Biochemist: The target is a RelE/StbE family addiction module toxin from Rhizobium: MPSVRLTQHALRDLERMRAFLRSKNAAAAKKASTKIVQTIQMLSSQPDMGRPIEDSQRGLRELIVRFGHDGYVVLYQYIGEEVLIAAIRHGREDGYK

The starting design is a 124-residue nanobody: EVQLVESGGGVVQPGGSLRLSCAASGFDSDLYDMYWYRQAAGIERELIASISISGSTNYVDSVKGRFTISRDNSENTMYLQMNSLRAEDTGLYYCAAAVDGPGEDVSEDDIDYWGQGTLVTVSS

How does it sit?

Structural biologist: Mostly against the target's helices. Its CDR1 meets target Leu6, Arg18, Val37 and Gln41, CDR2 lies around target Glu15, and CDR3 reaches target Arg18, Arg22 and the stretch from Ala29 to Val37. Numbering is sequential along each chain, with no antibody scheme. All structures and binding effects here are computed, not measured.

Biochemist: Binder Ser54 hydrogen-bonds to target Glu15. Good or bad for binding: S54T?

Structural biologist: Good, by prediction, so it becomes the current lead. Thr54 rests against target Arg12 and Glu15, while the hydrogen bonds from binder positions 52 and 54 disappear. Packing by the added methyl group may outweigh them.

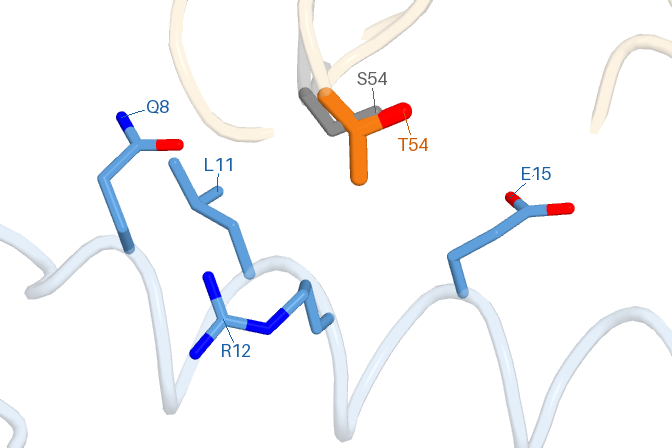
S54T beside target Gln8, Leu11, Arg12 and Glu15, with the old side chain gray, the new one orange and target residues blue. Throughout, dashed lines are the polar contacts of just the one model drawn; the text counts only contacts that most of the models share.

Biochemist: Binder Pro102 in CDR3 grazes target Arg22. Is P102G neutral as far as binding goes?

Structural biologist: Yes, it is predicted neutral and is not kept. Glycine also only brushes that arginine, and binder Asp100 loses its salt bridge to target Arg18 at no apparent cost.

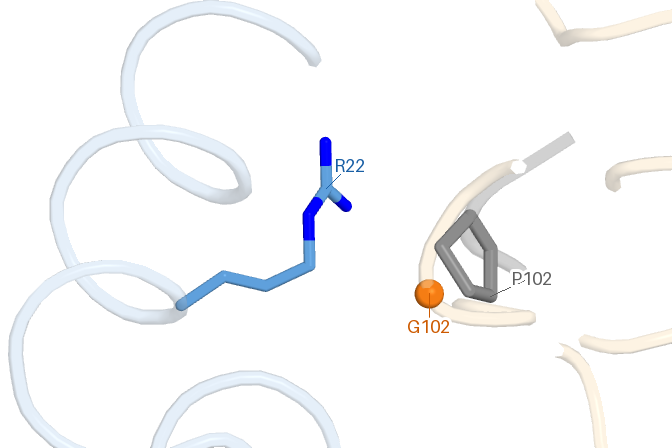
P102G beside target Arg22.

Biochemist: Binder Val99 in CDR3 lies against target Lys30, Ser33, Thr34 and Val37. Any binding penalty from V99T?

Structural biologist: None predicted, and no bonus either, so valine stays. Threonine has a similar shape and adds hydrogen bonds to target Lys30 and Thr34, which may just repay the cost of taking its hydroxyl out of water.

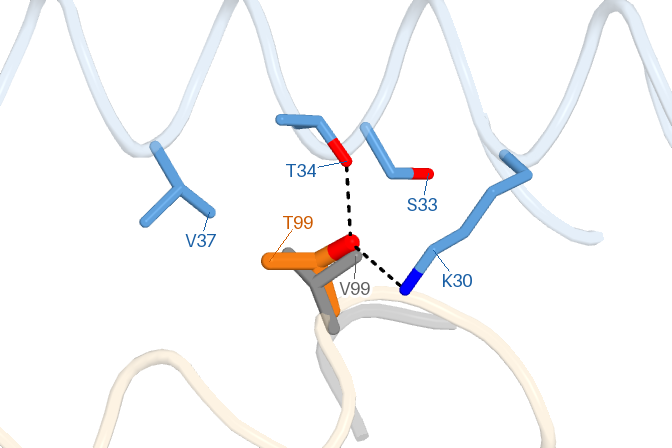
V99T with target Lys30, Ser33, Thr34 and Val37.

Biochemist: Binder Asp28 in CDR1 has a backbone hydrogen bond to target Gln41. Is D28I predicted to bind less well than the current lead?

Structural biologist: No, it is predicted to bind better, and it becomes the current lead. Ile28 settles against target Val4, Ile40 and Gln41, a largely nonpolar patch that probably suits it better than a carboxylate. Nearby, binder Asp30 gains a salt bridge to target Arg5, and binder Tyr32 a hydrogen bond to target Gln41.

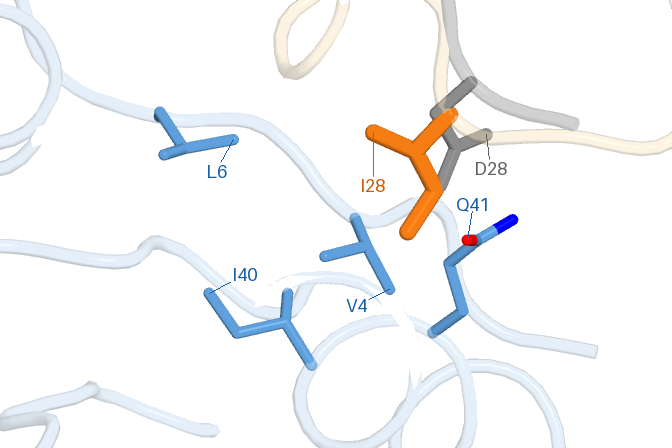
D28I among target Val4, Leu6, Ile40 and Gln41.

Biochemist: Binder Pro102 now leans on target Arg22. Rank P102G against this current lead: which is predicted to bind more strongly?

Structural biologist: Neither; they look equivalent in the predictions, so proline stays. Glycine hardly reaches the arginine, suggesting that the ring's contact is worth little.

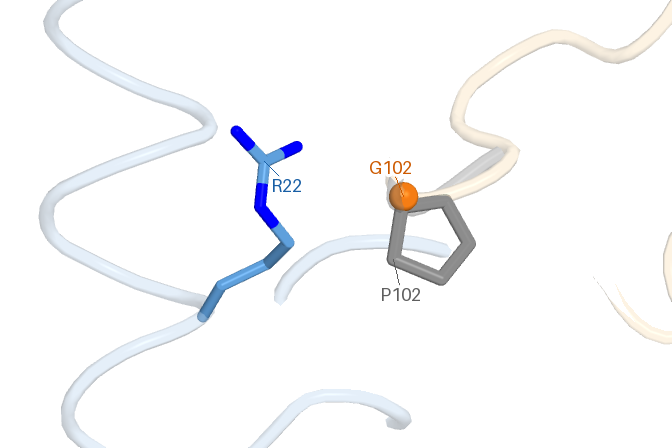
P102G next to target Arg22.

Biochemist: Binder Asp30 pairs with target Arg5 and touches Leu6, while binder Thr54 meets target Leu11, Arg12 and Glu15. Should D30I/T54S be avoided?

Structural biologist: Yes, predicted binding drops sharply. Ile30 contacts target Leu11 instead, and Ser54 trades its packing for a hydrogen bond to target Glu15. Undoing the earlier threonine gain plausibly contributes, but the two edits' effects cannot be separated.

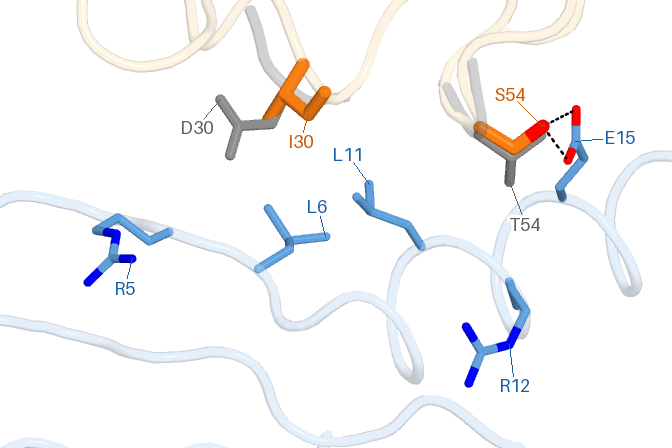
D30I/T54S with target Arg5, Leu6, Leu11, Arg12 and Glu15.

Biochemist: Binder Leu31 in CDR1 nestles against target Leu6, Val37 and Ile40, and binder Val99 has its helix contacts plus a backbone hydrogen bond to target Arg18. Good or bad: L31F/V99L?

Structural biologist: Bad, as modelled. Phe31 additionally reaches target Leu14 and Arg18, and Leu99 switches its backbone bond to target Lys30, but binder Asp33 loses its salt bridge to target Arg18. The extra bulk may unsettle the loops, though neither edit can be singled out.

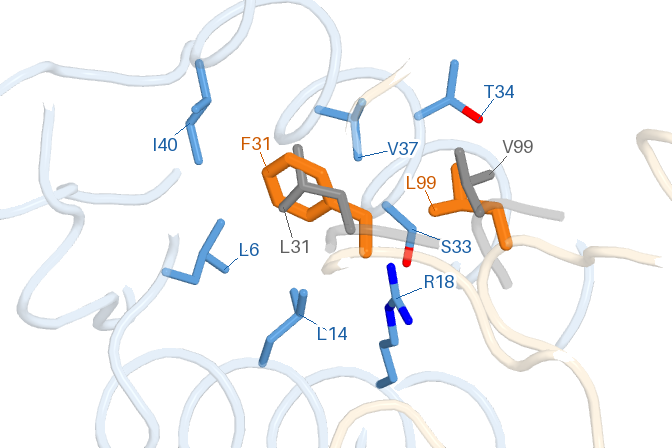
L31F/V99L with target Leu6, Leu14, Arg18, Ser33, Thr34, Val37 and Ile40.

Biochemist: Binder Ala98 in CDR3 only skims target Lys30. Is A98W a neutral change?

Structural biologist: No, it is predicted to be detrimental. Tryptophan makes no more contact than alanine. Hydrogen bonds form elsewhere, but binder Asp33 and Ile53 both let go of target Arg18, so accommodating the ring may shift neighboring loops.

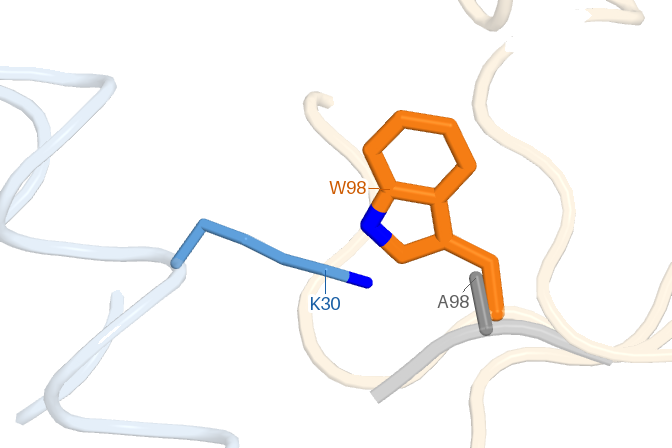
A98W near target Lys30.

Biochemist: Back to binder Asp30, which contacts target Arg5 and Leu6. Any penalty from D30W?

Structural biologist: Yes, a computed penalty. Trp30 spreads over target Val4, Arg5 and Leu6 without the salt bridge, and binder Ile28 loses touch with target Val4. The ring may be crowding a useful neighbor.

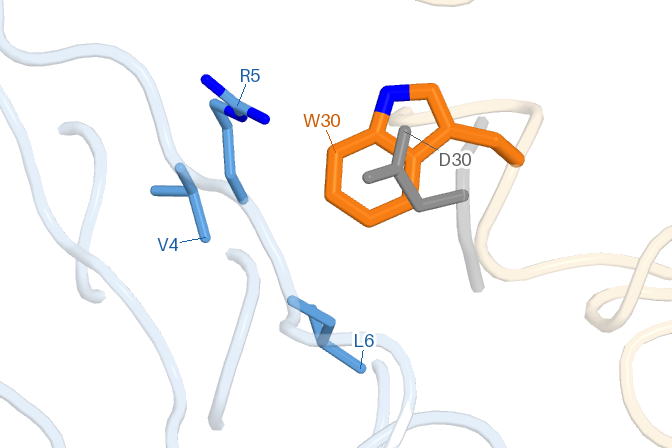
D30W against target Val4, Arg5 and Leu6.

Biochemist: D30A/P102G removes the binder side chains that meet target Arg5, Leu6 and Arg22. Is this design expected to bind less well than the current lead?

Structural biologist: No, it is expected to bind better, and both edits carry forward. Ala30 and Gly102 scarcely touch the target, while binder Ile28 gains a backbone hydrogen bond to target Gln41. Since P102G alone looks neutral, D30A probably drives the gain, by itself or with the glycine. A small residue may let CDR1 seat better.

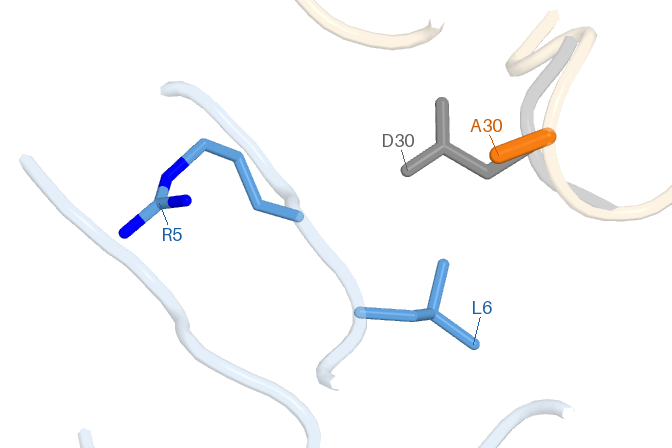
D30A beside target Arg5 and Leu6.

Biochemist: Binder Leu31 now touches target Leu6, Val37, Ile40 and Gln41. How does L31W rank against the current lead?

Structural biologist: The current lead is predicted to bind far more strongly. Trp31 keeps those partners and adds target Val4, so the contacts don't explain the drop. Perhaps the ring is too large to fit comfortably.

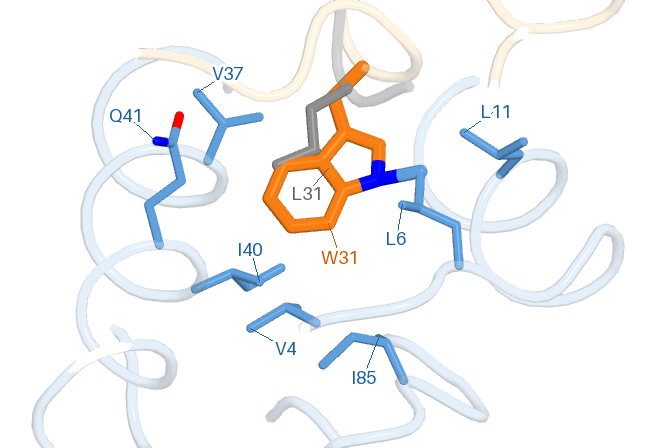
L31W among target Val4, Leu6, Leu11, Val37, Ile40, Gln41 and Ile85.

Biochemist: Binder Asp33 in CDR1 forms a salt bridge with target Arg18. Should D33Q be avoided?

Structural biologist: Yes, modelled binding drops. Uncharged Gln33 finds no lasting partner, and binder Ile53 also slips off target Arg18. The charge pair probably holds that arginine in place.

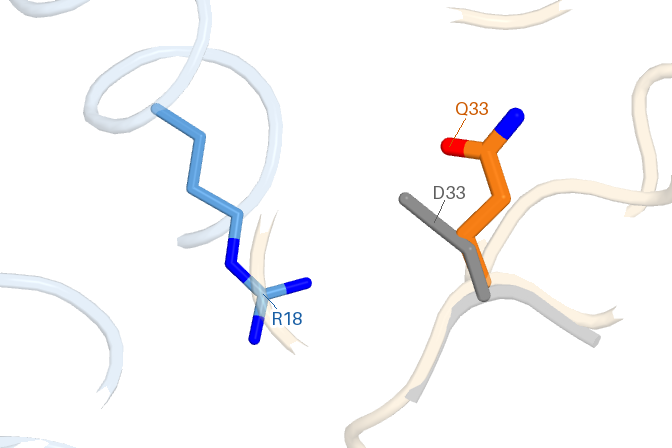
D33Q near target Arg18.

Biochemist: Binder Asp112 in CDR3 makes another salt bridge, to target Lys30. Good or bad for binding: D112K?

Structural biologist: Neither, by prediction, so it is not kept. Lys112 merely brushes target Gln38, but binder Asp110 takes over the bridge to target Lys30, which may cushion the charge reversal.

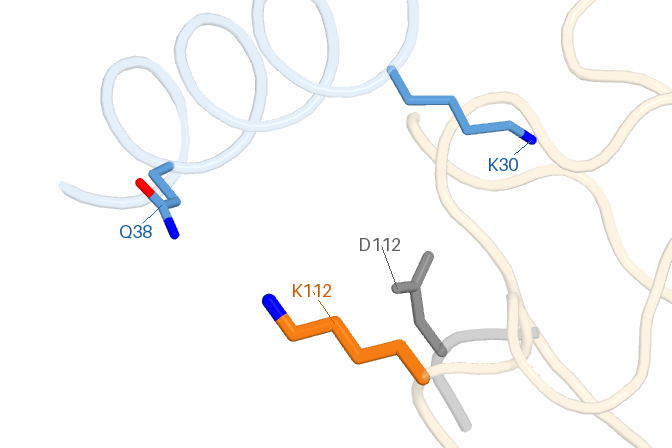
D112K with target Lys30 and Gln38.

Biochemist: Binder Ile28 rests on target Val4 and Gln41. Is I28L neutral?

Structural biologist: Yes, neutral as computed, and isoleucine stays. Leucine keeps the same packing and backbone hydrogen bond, suggesting that nonpolar character matters more here than branching.

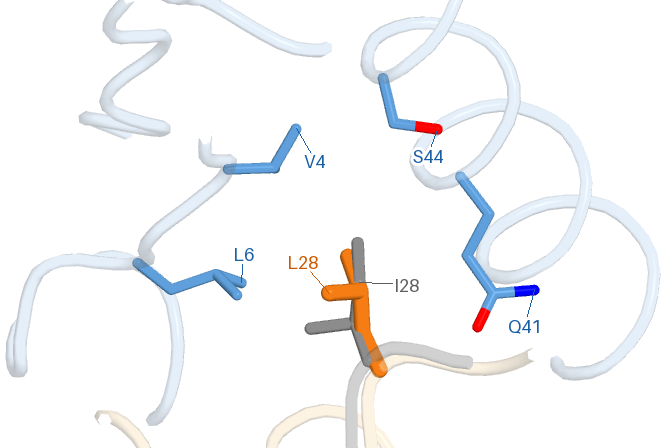
I28L among target Val4, Leu6, Gln41 and Ser44.

Biochemist: D33E preserves the charge with which binder Asp33 engages target Arg18. Any binding penalty?

Structural biologist: Yes, a penalty is predicted. Like glutamine, Glu33 makes no stable target contact, and binder Ile53 again loses target Arg18. Both replacements are a carbon longer than aspartate, so the bridge seems to depend on reach as well as charge.

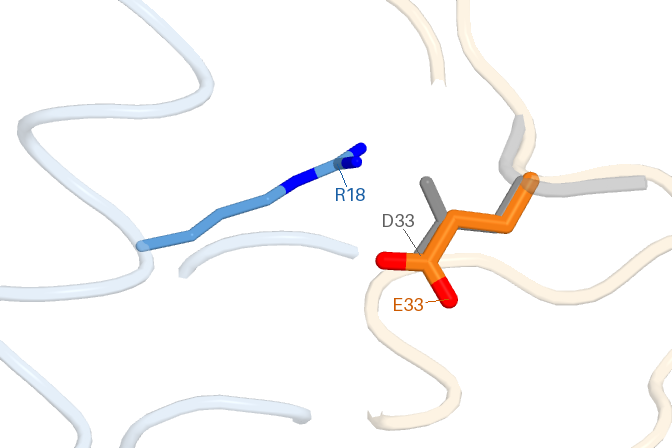
D33E near target Arg18.

Biochemist: Binder Ile28 meets target Val4 and Gln41, and binder Ile53 in CDR2 meets target Leu14, Glu15 and Arg18. Is I28M/I53M expected to bind less well?

Structural biologist: Yes, its predicted binding is much weaker. Met28 keeps the same partners and Met53 adds target Leu11, but binder Asp33 and Val99 lose their bonds to target Arg18. That disruption, or the cost of ordering flexible methionines, may be responsible; neither edit is isolated.

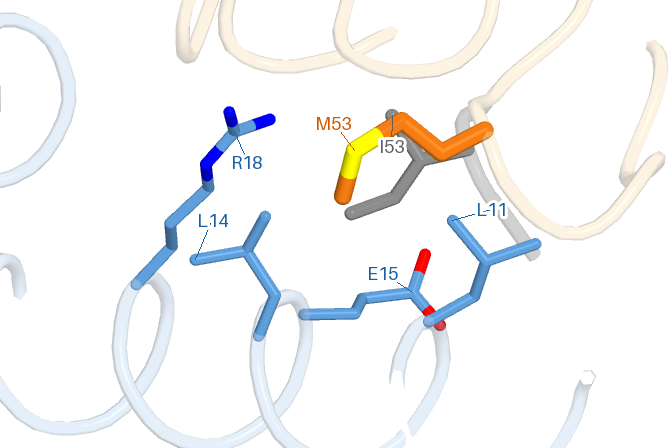
I53M with target Leu11, Leu14, Glu15 and Arg18.

Biochemist: Binder Val99 still covers target Lys30, Ser33, Thr34 and Val37. Which is computed to bind more strongly, V99S or the current lead?

Structural biologist: Neither, in the predictions, so valine stays. Serine retains packing only with target Ser33 but hydrogen-bonds to target Lys30 and Thr34. Those polar contacts apparently offset the lost packing.

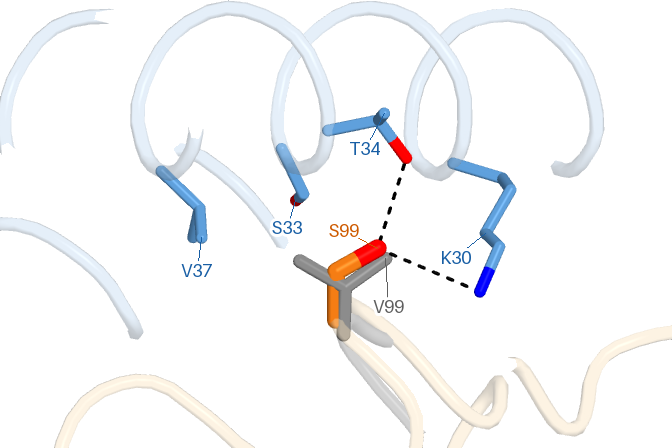
V99S with target Lys30, Ser33, Thr34 and Val37.

Biochemist: And enlarging that valine against the same helix: should V99I be avoided?

Structural biologist: Not necessarily; it is predicted neutral, though not kept. Ile99 sits on target Ser33, Thr34 and Val37, and its backbone hydrogen bond moves from target Arg18 to Lys30. This surface seems to tolerate modest changes in size and polarity.

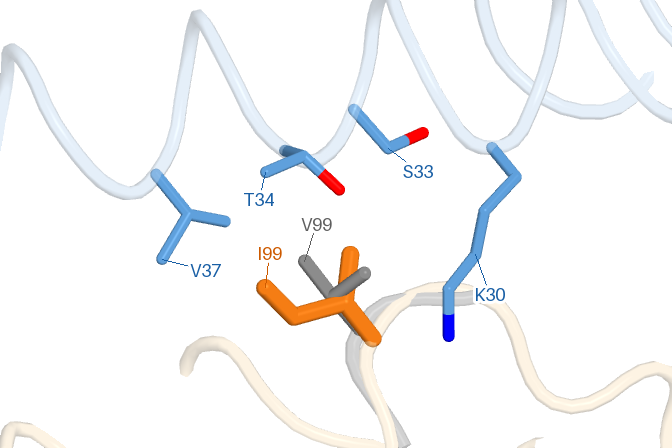
V99I with target Lys30, Ser33, Thr34 and Val37.

Biochemist: Which design is best overall?

Structural biologist: The one carrying D28I/D30A/S54T/P102G, which has a confidently modelled interface and is predicted to bind far better than the start: EVQLVESGGGVVQPGGSLRLSCAASGFISALYDMYWYRQAAGIERELIASISITGSTNYVDSVKGRFTISRDNSENTMYLQMNSLRAEDTGLYYCAAAVDGGGEDVSEDDIDYWGQGTLVTVSS

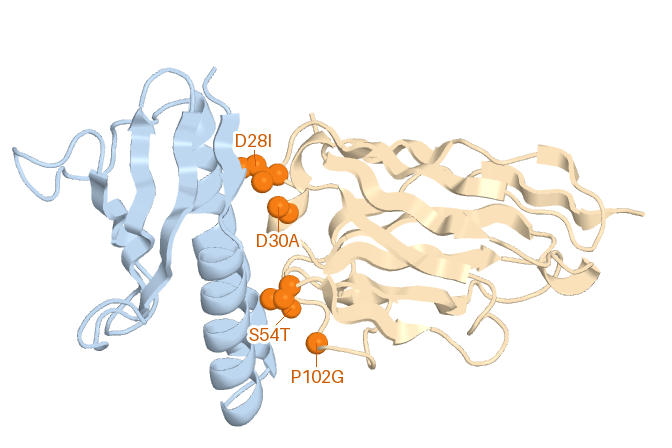
The final complex, with the target pale blue, the binder pale orange and side chains that differ from the start as orange spheres.

Biochemist: So what does this target want from a binder?

Structural biologist: The predictions favor medium-sized aliphatic side chains on the patch around target Val4, Leu6, Val37 and Ile40: isoleucine or leucine at binder position 28 and leucine at 31, with a small alanine at 30. Along the helix bearing target Glu15 and Arg18, they favor binder Ile53 and Thr54 for packing, and the short, charged Asp33 for its salt bridge.

CDR3 is more forgiving. Binder Asp100 pairs with target Arg22, either binder Asp110 or Asp112 can pair with target Lys30, and binder position 99 accepts valine, isoleucine, threonine or serine. The predictions argue against tryptophan at binder positions 30, 31 and 98, and against lengthening Asp33. Extra contacts alone are no reason to choose a larger side chain.